The target is the bacterial protein uL18, a component of the large ribosomal subunit. The site lies across several of its β-strands and the neighboring loops, where hydrophobic side chains sit among serines, glutamines and lysines.

Target sequence: MAQTSPKERLKRRHARIRASVKGTHERPRLSVFRSSKHTQAQIIDDAKGVTLISVSDLKMKKKGTKQEQAVYVGEELAKKALEKGIKKVVFDRGGFRYQGRVRALADAARKGGLSF

The starting design is a 69-residue helical minibinder: GEYEYPDEENMSREELEEFVREVAEFYKRNTRRPSPEQVEEHILEQFEEGLRKRRRDLVREVVRRVLRQ

Computed backbone of the complex, before any changes:
Amino acid sequence: MAQTSPKERLKRRHARIRASVKGTHERPRLSVFRSSKHTQAQIIDDAKGVTLISVSDLKMKKKGTKQEQAVYVGEELAKKALEKGIKKVVFDRGGFRYQGRVRALADAARKGGLSF
Amino acid sequence: GEYEYPDEENMSREELEEFVREVAEFYKRNTRRPSPEQVEEHILEQFEEGLRKRRRDLVREVVRRVLRQ
């Protein structure tokens, strides 16, 4: 009587990935998300269970390519993180491959001063 | 020149709801019991200041619907 819905299986897989990538107060977790229209990122303190920073490409004054949007998000994330004294993070690609927009975001965050 | 994507001010109600839903779902994935008030505040902070007041009710409704599911 095993029932395996695609959504439930995907949800459990994401939970296992999240469990293997844990942030601490000293190195909070940088999580990324992309959709067809937007790129978003969050920095999470997993010990407290709270999101410390949330950014998106919504305020971007010139909408460029999706890669340019990812660069914008990475830059804004790094700026806000440094303002809060966050310099070191653990990168969580959230099930997305480390390429294209995800890599562009990560590279921009590193150039902006984040270590990971 | 004009860029290809609409300005924030010109987002349709449907586009705005979709954005708010996406952010709230992202919070739901990242924290076990996200605070609706915190999610609302973080979303509103992403809008230009002049747009926040008129969007507050929509943000609250969408966020709370997503987090309740």
């Amino acid at each position: 009587m095993a029932q395996t819905s695609p959504k439930e299986r995907l949800k459990r897989r994401h939970a296992r990935i999240r469990a293997s990538v844990k942030g601490t107060h000293e190195r909070p977790r940088l999580s990324v998300f992309r959709s067809s229209k937007h790129t978003q990122a969050q920095i999470i303190d997993d010990a407290k269970g709270v999101t410390l920073i949330s950014v998106s490409d919504l305020k971007m004054k010139k909408k460029g390519t999706k890669q340019e949007q990812a660069v914008y998000v990475g830059e804004e994330l790094a700026k806000k993180a440094l303002e809060k004294g966050i310099k070191k993070v653990v990168f969580d690609r959230g099930g997305f491959r480390y390429q294209g927009r995800v890599r562009a975001l990560a590279d921009a965050a590193r150039k902006g001063g984040l270590s990971f | 020149g004009e860029y290809e994507y609409p300005d924030e001010e010109n987002m349709s109600r449907e586009e705005l709801e979709e954005f708010v839903r996406e952010v709230a779902e992202f919070y739901k994935r990242n924290t076990r019991r996200p605070s609706p008030e915190q999610v609302e505040e973080h979303i509103l902070e992403q809008f230009e200041e002049g747009l926040r007041k008129r969007r507050r009710d929509l943000v609250r409704e969408v966020v709370r619907r997503v987090l309740r599911q």

All structures and outcomes described here are computed predictions, not laboratory measurements. Each round is compared with the parent sequence, meaning the best design up to that point.

Round 1 changes Phe26 to Val in the binder's first helix, where the ring lies against target Ser31, Val32, Phe33, Gln40, Ala41 and Gln42. The variant is a poorer predicted binder and is set aside. Valine reaches only target Phe33 and Gln42, probably because its short, branched side chain cannot cover the same stretch of sheet.

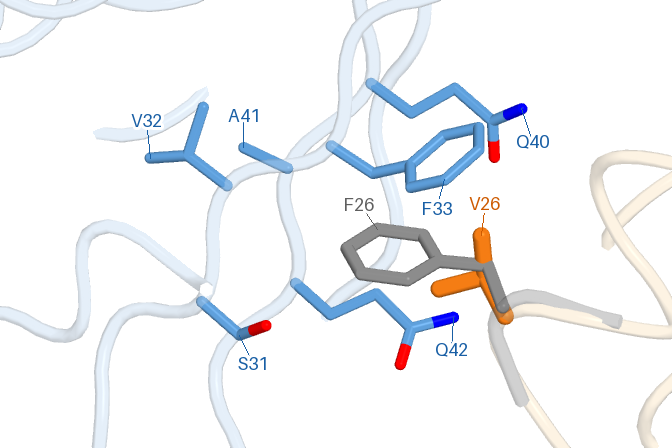
Phe26 to Val near target Ser31, Phe33, Gln40 and Gln42, with the old side chain in gray, the new one in orange and target residues in blue. Only one of the repeated predictions is pictured each time, with dashes for its possible hydrogen bonds; a bond that most other predictions lack is treated as absent in the text.

Round 2 combines Tyr5 to Glu with Gln38 to Tyr. The binder's Tyr5, in the N-terminal loop, rests against target Lys63, while its Gln38, in the second helix, hydrogen-bonds to the backbone of target Thr51. The pair is predicted to destabilize the complex severely and is rejected. No reliable binding geometry emerges, and the damage cannot be assigned to either substitution alone.

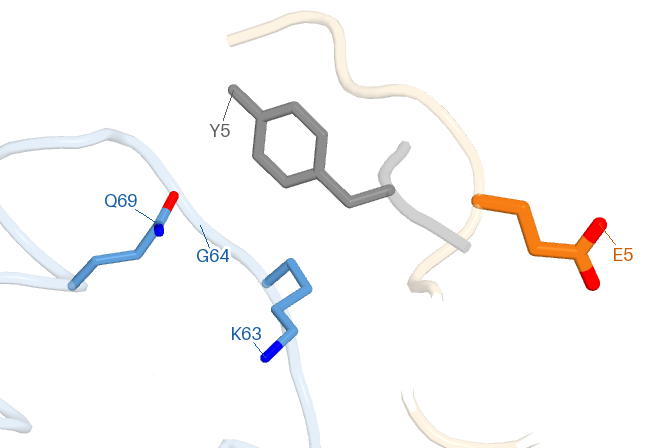
Tyr5 to Glu near target Lys63, Gly64 and Gln69, with the variant superposed on the parent's pose.

In round 3, the substitution is Glu22 to Tyr, at a first-helix residue that hydrogen-bonds to target Ser35. Predicted binding weakens sharply, and the glutamate stays. The variant cannot be placed on the target with confidence; a bulky ring may be a poor replacement for a flexible hydrogen-bond acceptor here.

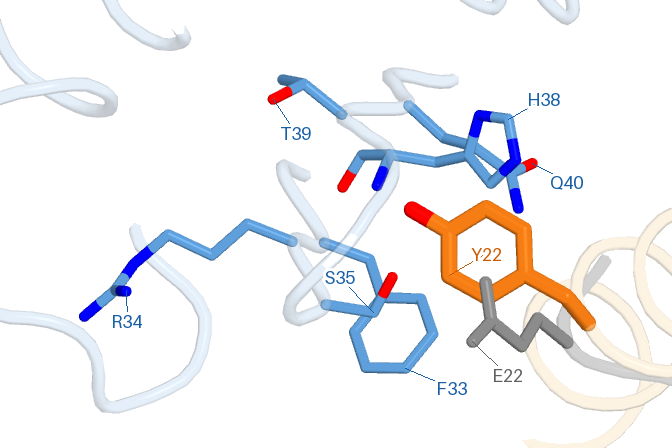
Glu22 to Tyr near target Phe33, Ser35, His38 and Gln40.

Round 4 pairs Glu4 to Asp with Val23 to Ser. Binder Glu4, in the N-terminal loop, only grazes target Lys63, and binder Val23, in the first helix, leans on target Gln40. The result is a better predicted binder, which becomes the parent sequence. Asp4 makes no persistent contact, whereas Ser23 hydrogen-bonds to target Gln40. Elsewhere, binder Glu15 gains a salt bridge with target Lys37, binder Phe19 meets target Gln40, and binder Gln46 bonds to the backbone of target Ser54. A hydroxyl plausibly suits the glutamine amide, although neither substitution is tested alone.

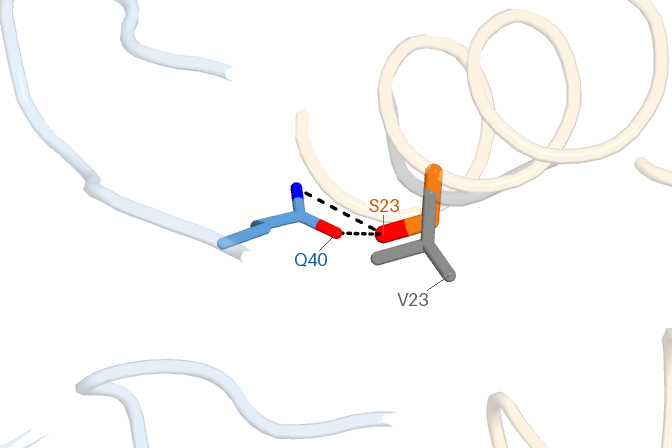
Val23 to Ser beside target Gln40.

Round 5 changes Glu15 to Asp, shortening the first-helix side chain that forms a salt bridge with target Lys37. Predicted binding is essentially unchanged, so the parent is retained. Aspartate keeps the bridge, suggesting that the flexible lysine accommodates either acid. Binder Met11 loses contact with target Leu58, while binder Arg52 no longer sits near the similarly charged target Lys59.

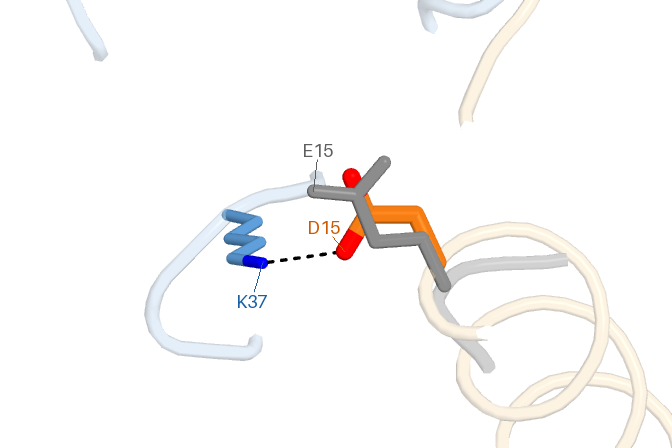
Glu15 to Asp beside target Lys37.

Round 6 combines Glu2 to Gln, at an N-terminal position with no lasting target contact, with Glu15 to Asp at the bridge to target Lys37. The complex is predicted to be about as stable as before, and neither substitution is adopted. Gln2 remains unengaged, the bridge persists, and binder Arg52 again parts from target Lys59.

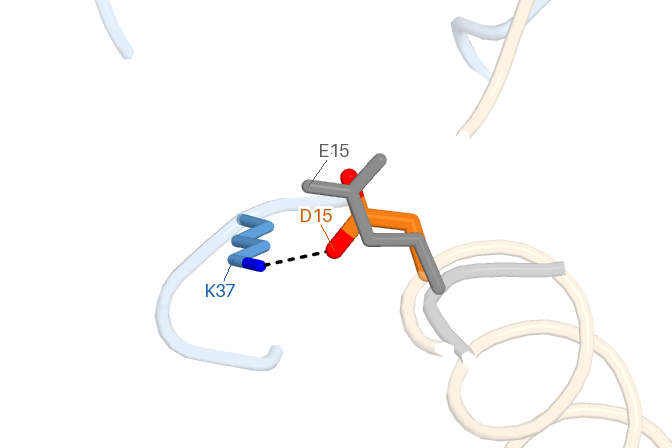
Glu15 to Asp, from the doubly substituted variant, with target Lys37.

Round 7 changes Phe26 to Leu, replacing the ring that spans the target strands carrying Phe33 and Gln42. This is predicted to weaken binding, and phenylalanine is kept. Like valine, leucine touches only those residues, and new contacts from binder Arg32 to target Lys48 and Gly49 do not compensate. Hydrophobicity alone seems insufficient without the ring's broad, flat face.

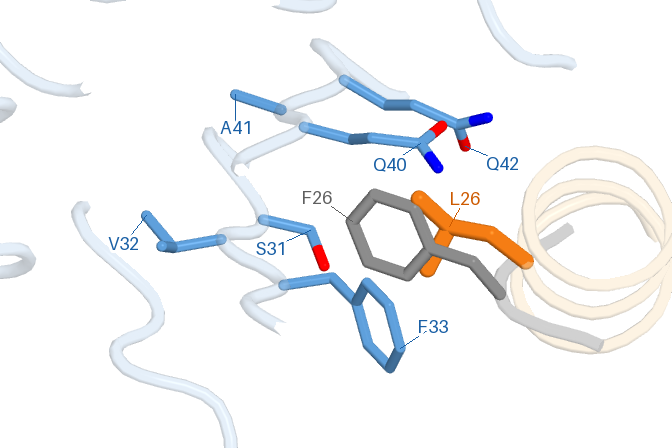
Phe26 to Leu near target Ser31, Phe33, Gln40 and Gln42.

In round 8, the substitution is Glu2 to Asn, at the binder's unengaged N-terminal end. The variant is a comparable predicted binder and is not carried forward. Asn2 also finds no partner, and a salt bridge between binder Glu48 and target Lys61 disappears without evident cost.

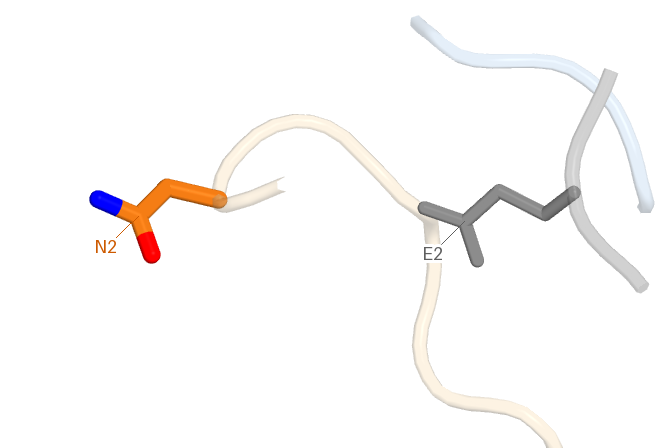
Glu2 to Asn, with the parent binder superposed on the new pose and no target residue close enough to show.

Round 9 changes Asn30 to Lys at the end of the binder's first helix. The asparagine hydrogen-bonds to target Arg29, Ser31 and Gln42 and touches target Ile44. The substitution is predicted to destabilize the complex and is discarded. Lysine keeps a backbone hydrogen bond to target Arg29 and reaches target Asp92 for a salt bridge, but it loses the side-chain hydrogen bonds and brings positive charge close to the arginine. That exchange probably explains the decline, though salt bridges elsewhere also shift.

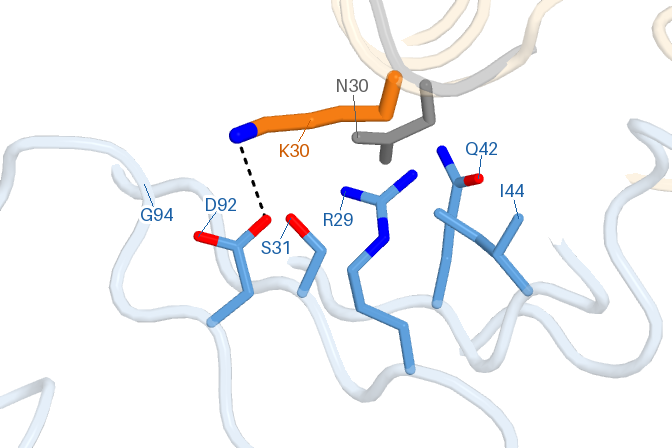
Asn30 to Lys near target Arg29, Ser31, Gln42 and Asp92.

Round 10 changes Thr31 to Leu in the loop after the first helix, where the threonine contacts target Gly49. It is predicted to strengthen binding, and Leu31 enters the parent sequence. Leucine settles against target Val50, a hydrophobic partner that likely suits its larger, nonpolar side chain. Binder Met11 and Arg52 lose their proximity to target Leu58 and Lys59, respectively.

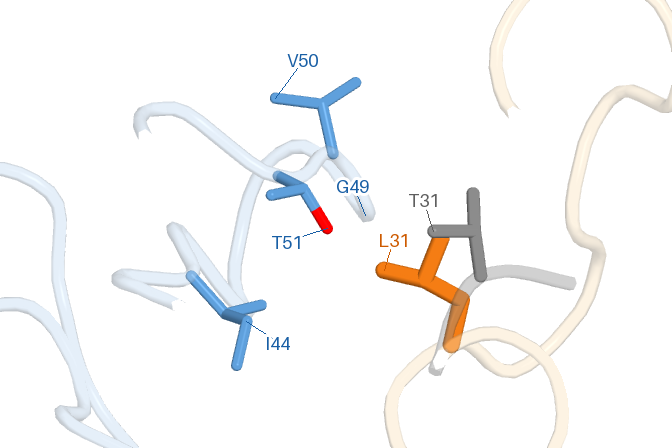
Thr31 to Leu near target Ile44, Gly49, Val50 and Thr51.

Round 11 introduces Pro6 to Tyr in the N-terminal loop, where proline just brushes target Leu58. Predicted binding stays about level, and the parent stands. Tyrosine now lies against target His38, Leu58 and Lys63, and the contacts do not explain why this added coverage brings no benefit.

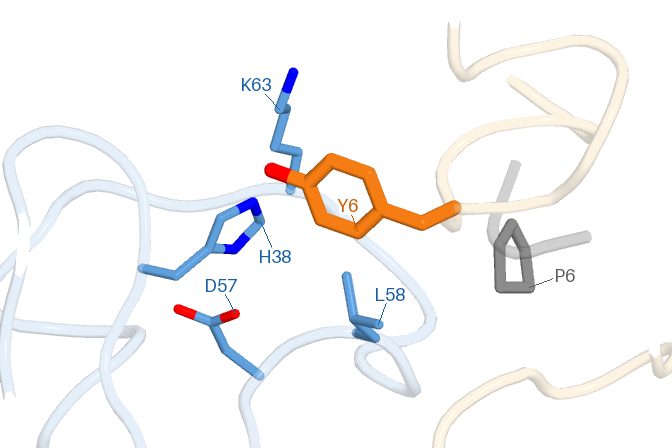
Pro6 to Tyr near target His38, Leu58 and Lys63.

Round 12 changes Asn30 to Tyr, replacing the amide that bonds to target Arg29, Ser31 and Gln42. The variant is a much poorer predicted binder and is dropped. Its placement on the target is uncertain, perhaps because the large ring cannot fit where the compact amide does.

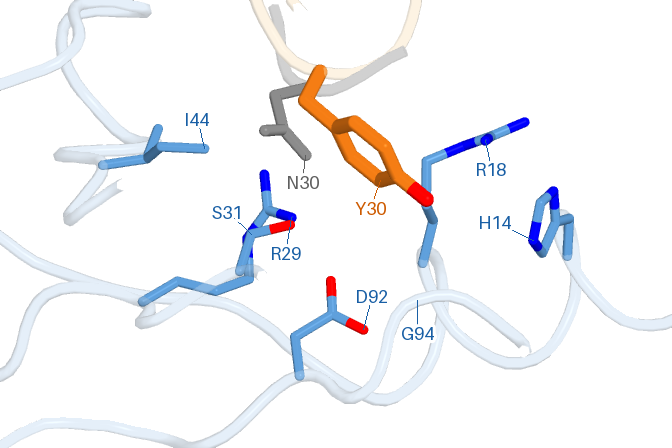
Asn30 to Tyr near target Arg29, Ser31, Ile44 and Asp92.

In round 13, the substitution is Glu22 to Phe. The parent's glutamate lies against target Phe33 and hydrogen-bonds to target Ser35. The complex is predicted to be greatly destabilized, so Glu22 remains. As with tyrosine, no dependable pose is found, suggesting that this position disfavors aromatic bulk despite the target phenylalanine nearby.

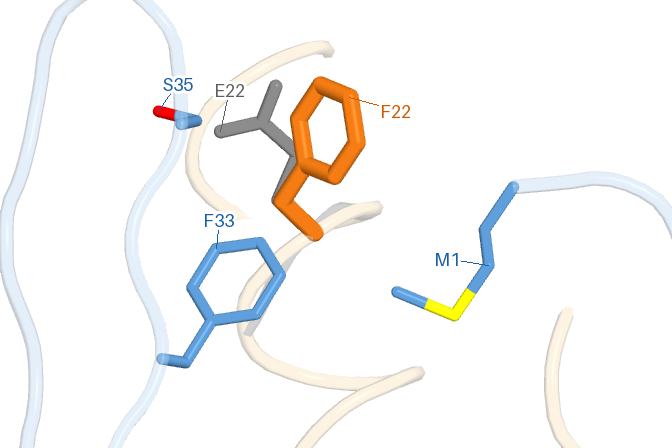
Glu22 to Phe near target Phe33 and Ser35, with the variant superposed on the parent's pose.

Round 14 changes Asn30 to His within the hydrogen-bond network involving target Arg29, Ser31 and Gln42. This is predicted to weaken binding severely and is not kept. The variant has no well-defined docking arrangement. Histidine can both donate and accept hydrogen bonds, so this result, alongside those for lysine and tyrosine, suggests that asparagine's size and geometry matter as well as its polarity.

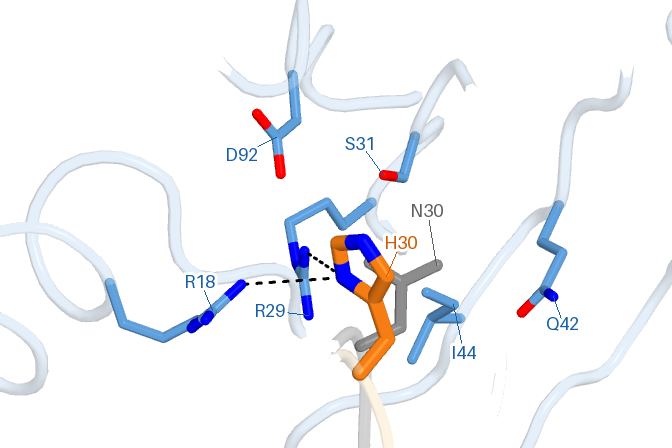
Asn30 to His near target Arg29, Ser31, Gln42 and Ile44.

Round 15 changes Glu25 to Lys, reversing the charge of a first-helix residue with no consistent target contact. The effect on predicted binding is negligible, and the parent is unchanged. Lysine likewise stays out of the interface, which probably explains the tolerance.

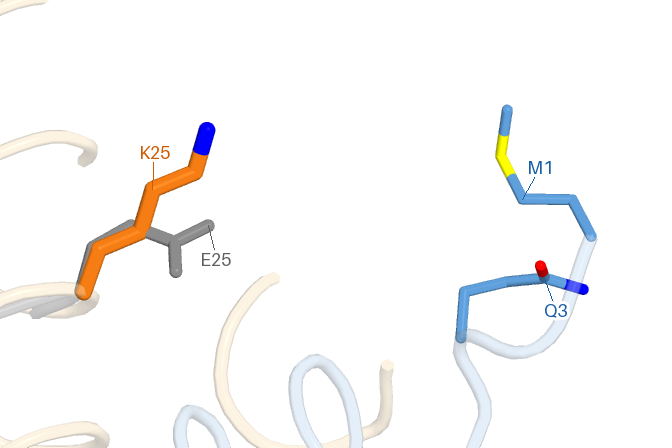
Glu25 to Lys, shown with target Met1 and Gln3.

Round 16 pairs Glu22 to Asn with Gln46 to Ile. Binder Glu22 contacts target Phe33 and Ser35, while binder Gln46, in the second helix, hydrogen-bonds to the backbone of target Ser54 and Ser56 and to the latter's side chain. Together they give a poorer predicted binder, which is rejected. The binder adopts a different pose, with Asn22 at target Ile44 and Thr51, and Ile46 at target Phe33, Ser35, His38 and Gln40. Losing the original polar anchors may permit this rearrangement, but the individual effects cannot be separated.

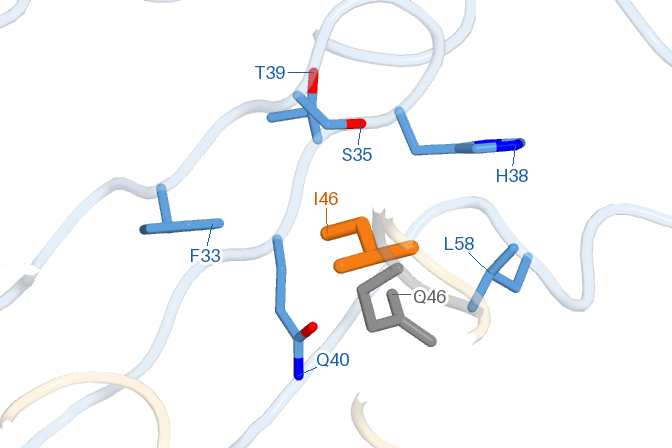
Gln46 to Ile near target Phe33, Ser35, His38 and Gln40, with the parent binder superposed on the new pose.

Round 17 changes Tyr27 to His in the first helix. The tyrosine lies against target Gln42 and Thr51 and hydrogen-bonds to target Ser54. The substitution is predicted to stabilize the complex and is adopted. Histidine keeps the packing and hydrogen-bonds to target Gln42 instead of Ser54. Binder His42 now touches target Ser54, binder Gln46 meets target Val55, and binder Met11 regains target Leu58. The smaller ring may let the second helix sit more closely against the strand.

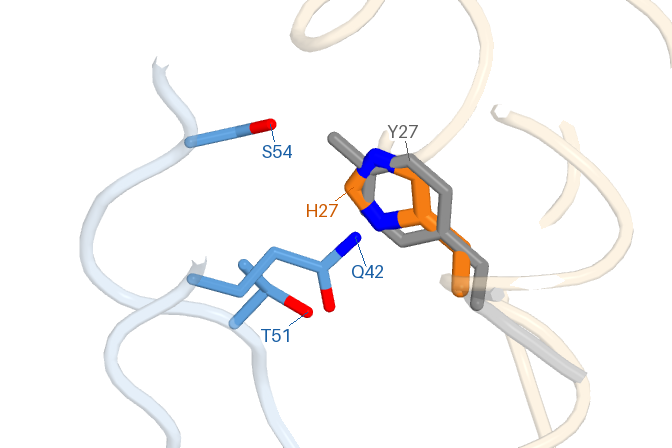
Tyr27 to His near target Gln42, Thr51 and Ser54.

The best design overall carries Glu4 to Asp, Val23 to Ser, Tyr27 to His and Thr31 to Leu. It is a far better predicted binder than the starting design, with a confidently modelled interface.

Final sequence: GEYDYPDEENMSREELEEFVRESAEFHKRNLRRPSPEQVEEHILEQFEEGLRKRRRDLVREVVRRVLRQ

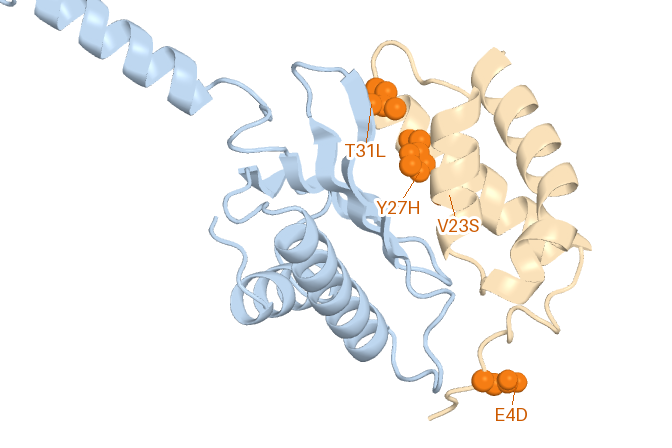
The final complex, with the target in pale blue, the binder in pale orange and side chains that differ from the start as orange spheres.

For this target, the predictions favor a helix laid across the sheet and anchored by binder Phe26, Asn30 and Glu22. Position 26 calls for a broad aromatic ring near target Phe33 and Gln42, position 30 for a compact amide bonding to target Arg29, Ser31 and Gln42, and position 22 for a flexible acceptor toward target Ser35. Around these, the predictions favor a small polar ring at binder position 27, a hydrophobic side chain at 31 against target Val50 and, less certainly, a hydroxyl at 23 facing target Gln40. Either acid at binder position 15 can pair with target Lys37.

In the modelled complex, binder Phe19 and Phe47 also cover target Leu58, while binder His42 and Gln46 hydrogen-bond along the target strand from Thr51 to Ser56, though none of these is tested alone. The predictions disfavor smaller aliphatic residues at binder position 26, aromatic rings at 22, and rings or lysine at 30. The substitutions tried at binder positions 2, 6 and 25 offer no predicted gain.